# Mutating a minibinder against bacterial ribosomal protein uS8

The target was the small ribosomal subunit protein uS8 from Bacteria, and the binder was a 92-residue helical minibinder.

Target sequence: MDPIADMFSAIKNALMQKKDYVIVPSSKLKEAILEILKKEGFIKDWERLEEERKGTQYMLKIHLKYLDPKKEVSPLTEIKKISKPGRRVYVPKHRIPYVRRGLGIAILSTDAGVVTDHEARKLGKGGEVIAFVW

Starting binder, the first reference: MSFEEIFKMKGKNAEEVIEELMKILKSPEGIEELKEALKKFRKKAKRKTKESKQLFEKLEKVLDYLQKKGKIERDVVRVLVRLALRAQELEQ

Predicted complex (target, then binder):
Amino acid sequence: MDPIADMFSAIKNALMQKKDYVIVPSSKLKEAILEILKKEGFIKDWERLEEERKGTQYMLKIHLKYLDPKKEVSPLTEIKKISKPGRRVYVPKHRIPYVRRGLGIAILSTDAGVVTDHEARKLGKGGEVIAFVW
Amino acid sequence: MSFEEIFKMKGKNAEEVIEELMKILKSPEGIEELKEALKKFRKKAKRKTKESKQLFEKLEKVLDYLQKKGKIERDVVRVLVRLALRAQELEQ
Repeated sequence: MDPIADMFSAIKNALMQKKDYVIVPSSKLKEAILEILKKEGFIKDWERLEEERKGTQYMLKIHLKYLDPKKEVSPLTEIKKISKPGRRVYVPKHRIPYVRRGLGIAILSTDAGVVTDHEARKLGKGGEVIAFVW
Repeated sequence: MSFEEIFKMKGKNAEEVIEELMKILKSPEGIEELKEALKKFRKKAKRKTKESKQLFEKLEKVLDYLQKKGKIERDVVRVLVRLALRAQELEQ
């Protein structure tokens, strides 16, 4: 079970279907990842949907970004989950990967939080490589 | 300046290429120059695959977006660079 990979698949499928948004179950890690995707321009926005809460679970609405009226071009080409249950991927500060010759990003979980490869290098911190995005 | 020269990565990192393009694209003249460069590159292109055709159409849409928006967004320029580099790769 990989809830982060499930969210990435939902985003990719929704983009392929030219939808304006997709809804996924919440988690703090998902929110941190979505904030990076928003700040890096891969999605338009995201928000919490607390109206249909079941217990402590609420939903996240992810607003997808397109560059044309026919929804044929998105700034998001691919999200690839790197670290997986049963096969975690960690890198030290000197081995933080570059994605697509620097045109994409890596998302890392560090002791300073969830950050991009650029920020991880600036902080001098390695961590778990969650995903590549381009 | 040609399409290939505008998107040349040799000796540069991605951030440098994006920053240089943002300077060019701030003016309507720069956007038009890039549109003309793309038109010339497409006319010379030897690949007639579905992927190549779609890639050129996407490049045109991104340039139209930048021209219409009037504000140059870094994430959109990143998309432009990525698509342009792919188009050059298909022609090699």

Every structure, contact and effect on binding described here came from computer prediction, not from a laboratory test.

## 1. D75Y

It was D75Y, on the binder's helix 5, that was evaluated first, and the resulting design was predicted to be a plainly tighter binder of the target than the reference. D75 had packed on the target's G41 and formed a salt bridge with its K65. Y75 gave up that charge pairing but packed on G41, K65 and P75 together. A likely reason is that the broad aromatic ring covered more of the target's surface than the short acid could. D75Y was carried forward into the new reference.

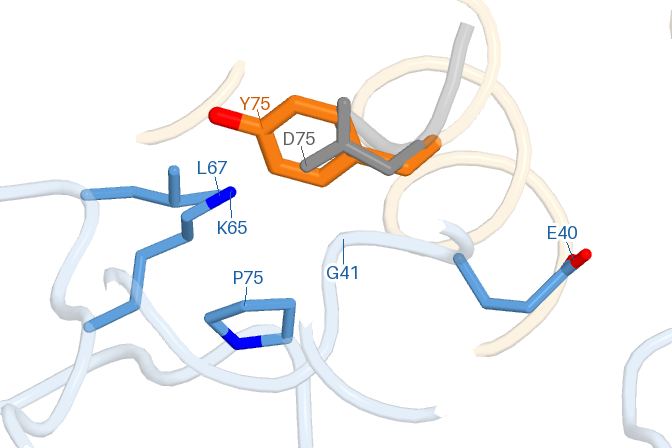
D75Y, with the old side chain in gray, the new one in orange and the target's residues, including G41, K65 and P75, in blue. Dashes in these pictures mark polar contacts in a single prediction; the text counts only contacts that most of the models share.

## 2. Q54K + V79T

Q54K + V79T was predicted to be favorable for binding, by a plain margin. Position 54, on the binder's helix 4, had no steady contact with the target before or after the change. On helix 5, V79 had packed on the target's L67 and P75, while T79 kept only L67. The contacts therefore do not explain the gain, and because the mutations came together, neither can be credited alone. Both were carried forward.

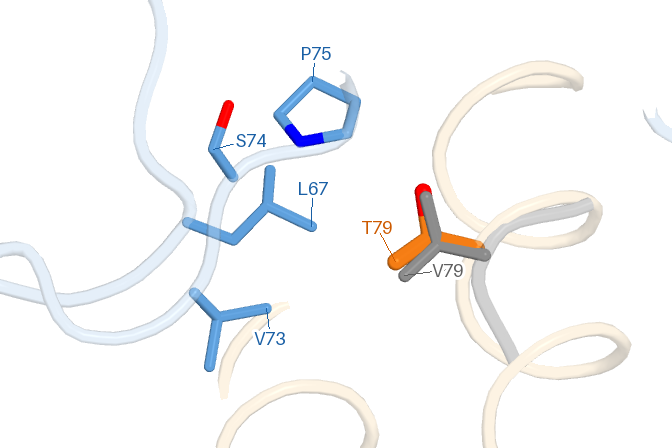
V79T beside the target's L67, V73, S74 and P75.

## 3. L66M + E91Q

Per the model, L66M + E91Q probably left recognition of the target intact. L66 sat on the binder's helix 4 and E91 near the end of helix 5, and neither touched the target steadily in either version. One swap exchanged two hydrophobic side chains of similar size; the other removed a negative charge. With no contact at stake, little change in predicted binding is unsurprising. The reference stayed as it was.

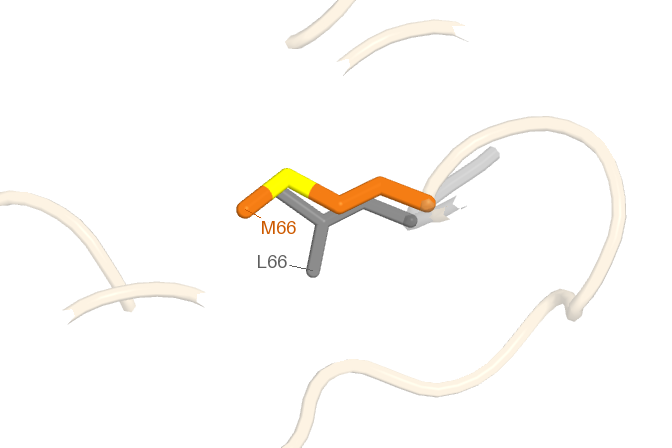
L66M on the binder, with no target residue close enough to be drawn.

## 4. V62I + R78D

It was V62I + R78D that was evaluated next, and the resulting design was predicted to be a far looser binder of the target than the reference. In the reference, V62 on helix 4 lightly touched the target's L67 and V73. R78 on helix 5 used its side chain to hydrogen-bond to the backbone of the target's E40, and also packed on F42 and L103. The model could not place the variant reliably, so its new contacts cannot be read. Replacing a long, positive side chain with a short, negative one probably cost those interactions, but the pair does not show how much V62I contributed. The reference was kept.

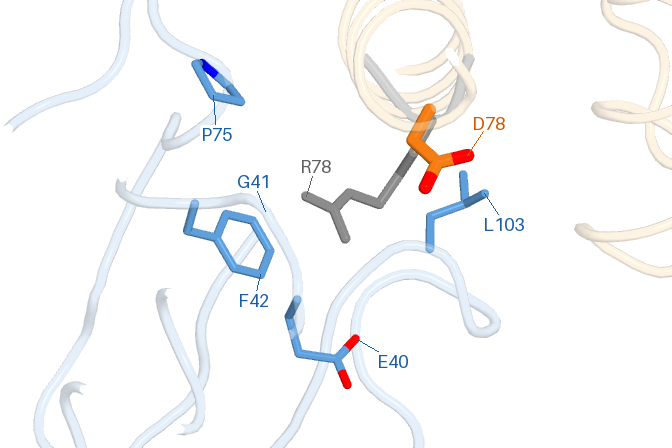
R78D near the target's E40, F42 and L103.

## 5. Y75D + A84L

Y75D + A84L was predicted to be unfavorable for binding, by a plain margin. The first mutation restored the original acid on helix 5: D75 regained its salt bridge with the target's K65 and kept its packing on G41, but lost the packing on P75. A84, also on helix 5, had no steady target contact, and neither did L84. The result agrees with the earlier gain from D75Y, suggesting that the tyrosine's wider coverage was worth more than the charge pair, although A84L may have played a part. The reference did not change.

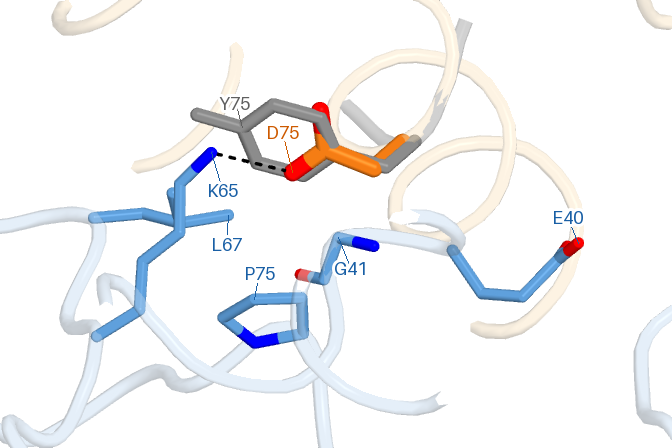
Y75D near the target's G41, K65 and P75.

## 6. V62R

Per the model, V62R probably impaired recognition of the target, and by a large margin. This mutation was made alone. V62 on helix 4 had made only light contact with the target's L67 and V73, both hydrophobic. No dependable pose was predicted for R62, so its contacts are unknown. A plausible reason is that a long, charged side chain did not suit a spot occupied by a small, nonpolar one. V62 was retained.

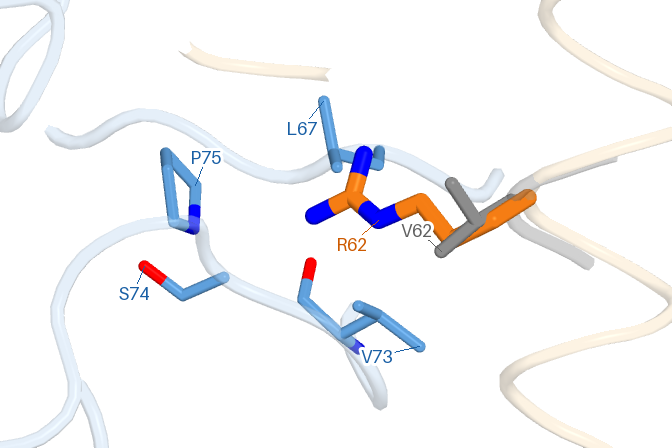
V62R, laid onto the earlier design's pose, near the target's L67 and V73.

## 7. N13T

It was N13T that was evaluated here, and the resulting design was predicted to be about as tight a binder of the target as the reference. N13, in a binder loop, had grazed the target's R101. The smaller T13 had no steady target contact. So slight a contact probably contributed little, which would explain why its loss went almost unnoticed. N13 stayed in the reference.

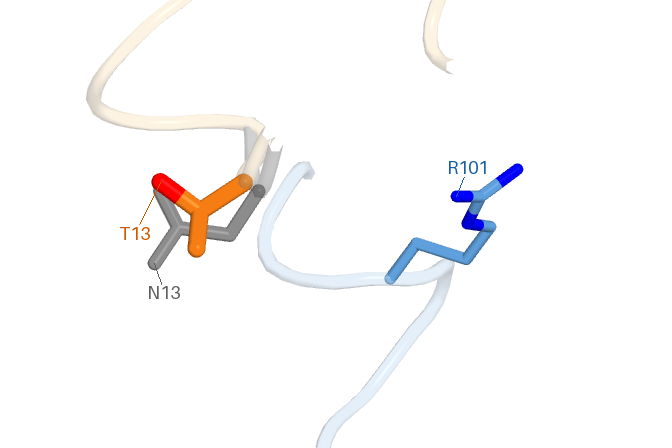
N13T near the target's R101.

## 8. K61I

K61I was predicted to be roughly neutral for binding. K61 on helix 4 had packed on the target's D68 and V73 and formed salt bridges with D68 and E72. I61 lost the charge pairing but packed on D68, E72 and V73. Elsewhere on helix 4, the binder's K54 picked up a salt bridge with the target's E72. The new packing and this replacement charge pair may have offset the loss. The reference kept K61.

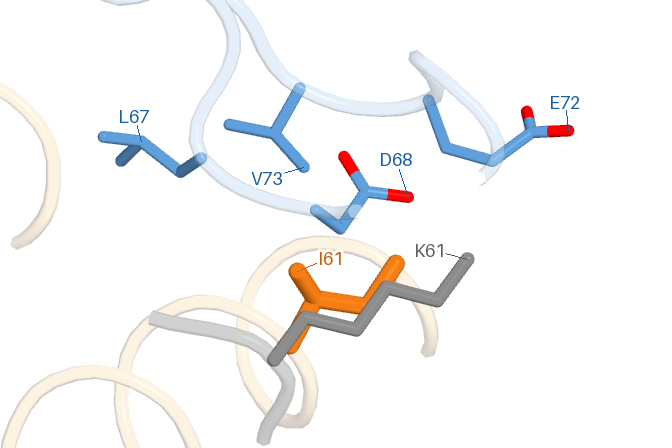
K61I among the target's L67, D68, E72 and V73.

## 9. N13Q + V62L

Per the model, N13Q + V62L probably impaired recognition of the target, again by a large margin. In the loop, Q13 lightly touched the target's Y98 as well as R101. On helix 4, L62 packed on the target's L67, but the light contact with V73 was gone. The binder's Y75 gained packing on L67, while its K61 lost packing on D68 and V73. The bulkier leucine may have disturbed its neighbors on the helix, though the paired mutations leave that unproven. Neither was carried forward.

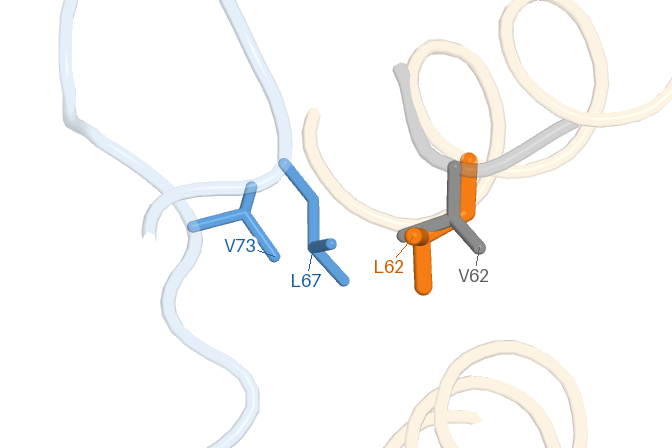
V62L near the target's L67 and V73.

## 10. L85I

It was L85I that was evaluated, and the resulting design was predicted to be about as tight a binder of the target as the reference. L85, on helix 5, lightly touched the target's L103, and I85 did the same. The two side chains are equally nonpolar and equal in size, differing only in branching, which probably explains the small effect. L85 remained.

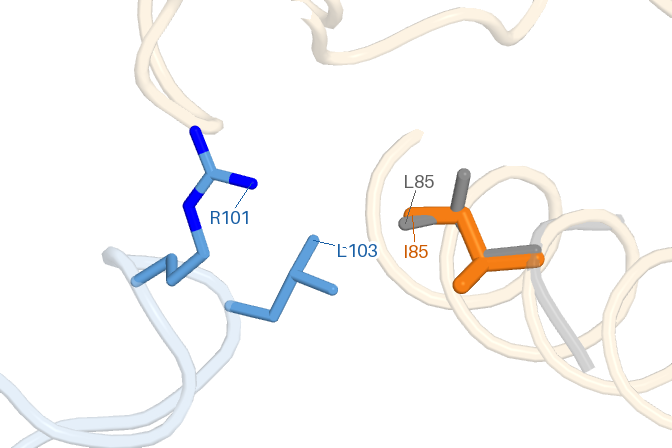
L85I near the target's R101 and L103.

## 11. R82M

R82M was predicted to be roughly neutral for binding. R82 on helix 5 had used its side chain to hydrogen-bond to the backbone of the target's S74 and to T77, and had also packed on T77. M82 lost those polar contacts and packed instead on the target's R100, L103 and W134. The binder's I18 also gained packing on L103. Hydrophobic contact may have compensated for the missing hydrogen bonds. The reference retained R82.

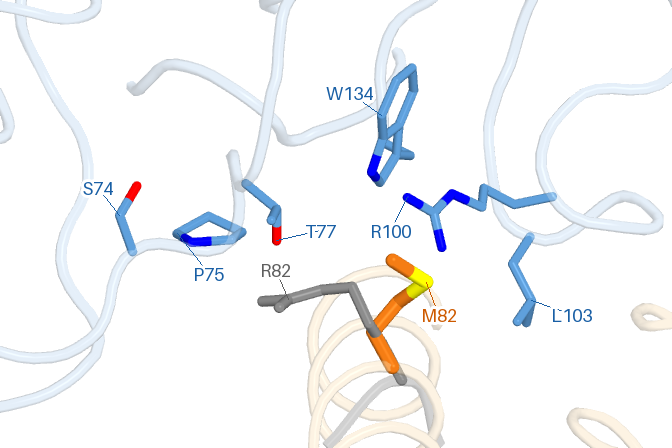
R82M among the target's S74, T77, R100, L103 and W134.

## 12. N13L

Per the model, N13L probably left recognition of the target intact. The loop residue N13 had only grazed the target's R101, whereas L13 packed on Y98. That contact brought no clear predicted gain, perhaps because it was a small addition at the edge of a larger set of contacts. N13 was kept.

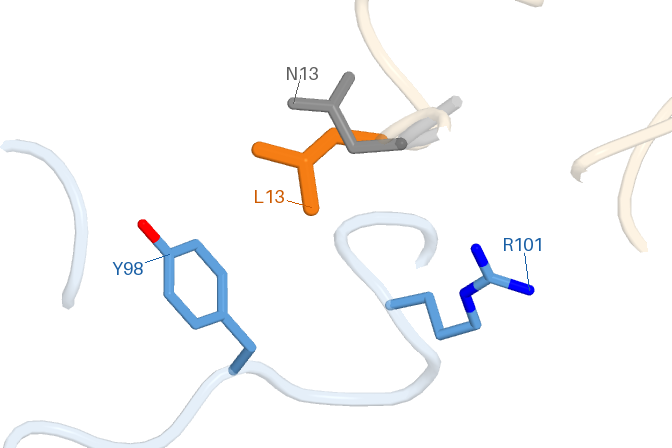
N13L near the target's Y98 and R101.

## 13. Y75L

It was Y75L that was evaluated, and the resulting design was predicted to be a far looser binder of the target than the reference. On helix 5, L75 still packed on the target's K65 but lost G41 and P75. The binder's K61 lost its packing and salt bridge with D68, though it gained packing on E72, and R82 gained a side-chain hydrogen bond to the backbone of P75. Leucine is smaller than tyrosine and has no aromatic ring, so it probably could not cover the same surface. Y75 stayed.

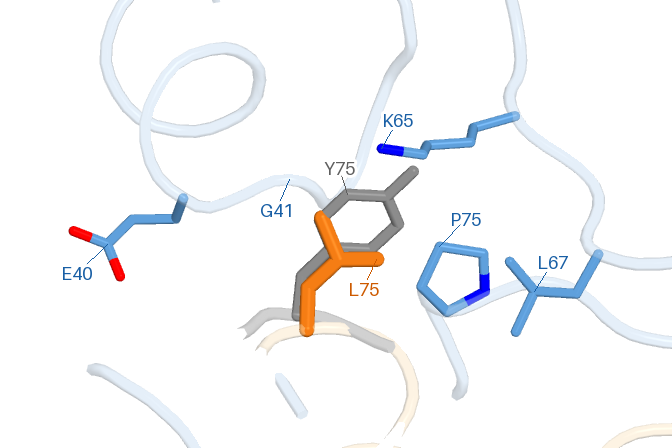
Y75L near the target's G41, K65 and P75.

## 14. R47K + K61D

R47K + K61D was predicted to be unfavorable for binding, by a plain margin. R47, in a loop, had no steady target contact, and nor did K47. On helix 4, K61 had paired with the target's D68 and E72, whereas D61 placed a negative charge close to the negative D68. Repulsion between like charges is a likely cause, even though the binder's Y75 gained packing on L67. The reference was unchanged.

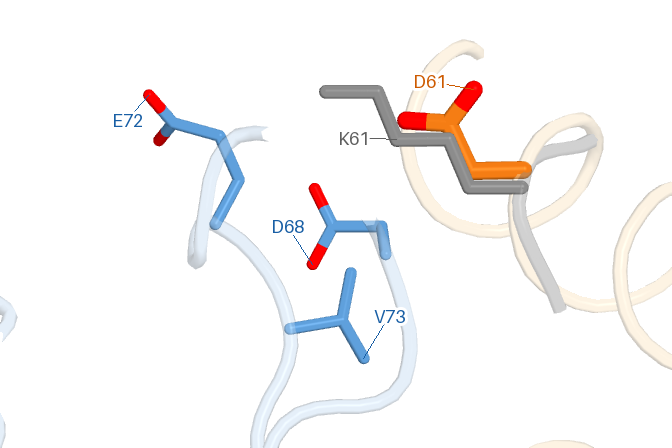
K61D near the target's D68, E72 and V73.

## 15. Y75F

Per the model, Y75F probably impaired recognition of the target, by a plain margin. F75 on helix 5 kept the packing on the target's G41, K65 and P75 and added L67, so the listed contacts do not explain the decline. The only chemical difference is tyrosine's hydroxyl group, which suggests that some polarity was useful here. Y75 was retained.

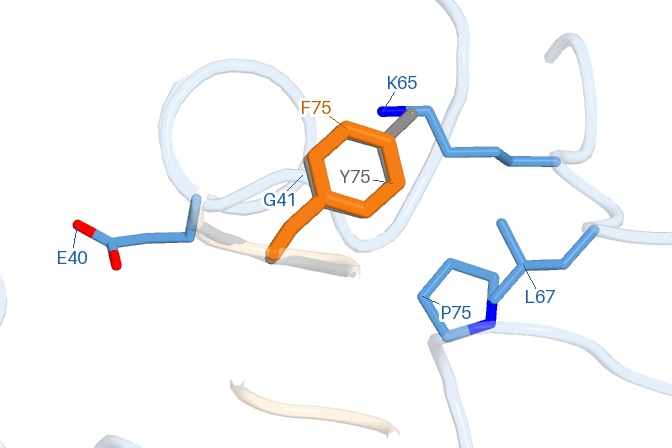
Y75F near the target's G41, K65, L67 and P75.

## 16. K61N + R82K

It was K61N + R82K that was evaluated, and the resulting design was predicted to be about as tight a binder of the target as the reference. On helix 4, N61 lost the salt bridges and only lightly touched the target's D68 and E72. On helix 5, K82 hydrogen-bonded through its side chain to the backbone of P75 and to T77, and packed on L103 and W134. The binder's V62 gained packing on V73, and Y75 on L67. These new contacts may have balanced the losses. Neither mutation was carried forward.

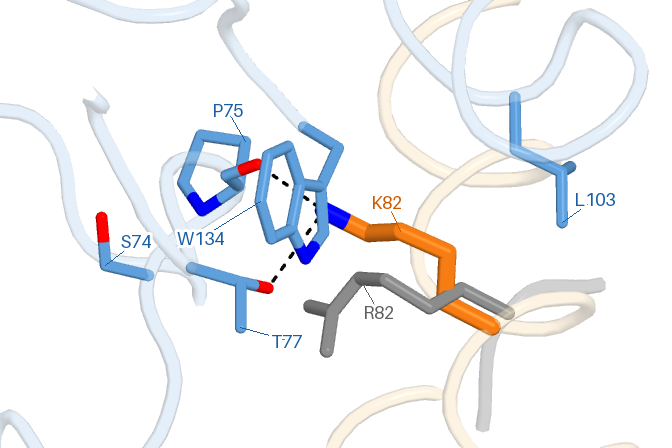
R82K among the target's S74, P75, T77, L103 and W134.

## The best design

The best design was the reference set by the second trial, carrying D75Y, Q54K and V79T. It was predicted to bind far better than the starting binder.

Final binder: MSFEEIFKMKGKNAEEVIEELMKILKSPEGIEELKEALKKFRKKAKRKTKESKKLFEKLEKVLDYLQKKGKIERYVVRTLVRLALRAQELEQ

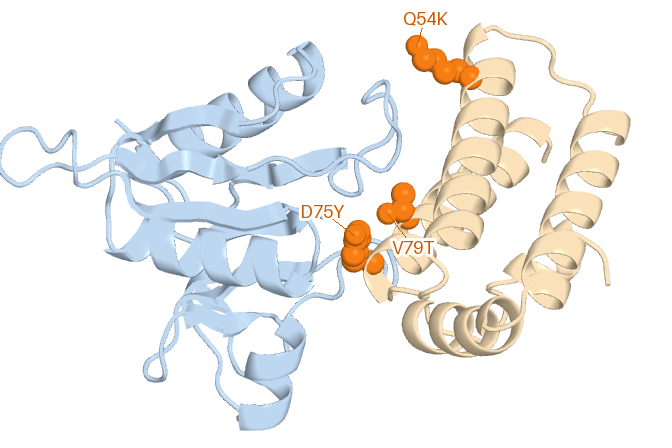
The whole final complex, with the target in pale blue, the binder in pale orange and the side chains that differ from the start as orange spheres.

## What this target wants from a binder

The predictions favor an interface carried by the binder's helices 4 and 5. Position 75 gave the clearest lesson: tyrosine suited the target's G41, K65 and P75 best, while leucine and phenylalanine were each predicted to be worse, as was aspartate when restored alongside A84L. The site seems to favor an aromatic ring with a polar group.

Position 62 favors valine. Arginine alone was strongly unfavorable; isoleucine and leucine appeared only in failing pairs, so the case against them is weaker. R78 is best kept for its contacts with E40, F42 and L103, although its only replacement was tested together with V62I.

Position 61 tolerated isoleucine, and asparagine in a pair, so its salt bridges do not look essential. An acid facing D68 and E72 is best avoided. Position 82 accepted methionine, and lysine in a pair, which suggests that either polar or hydrophobic contacts can serve there. Positions 13 and 85 offered little to gain from the single mutations tried. Q54K + V79T is worth keeping as a pair, since its separate contributions remain unknown.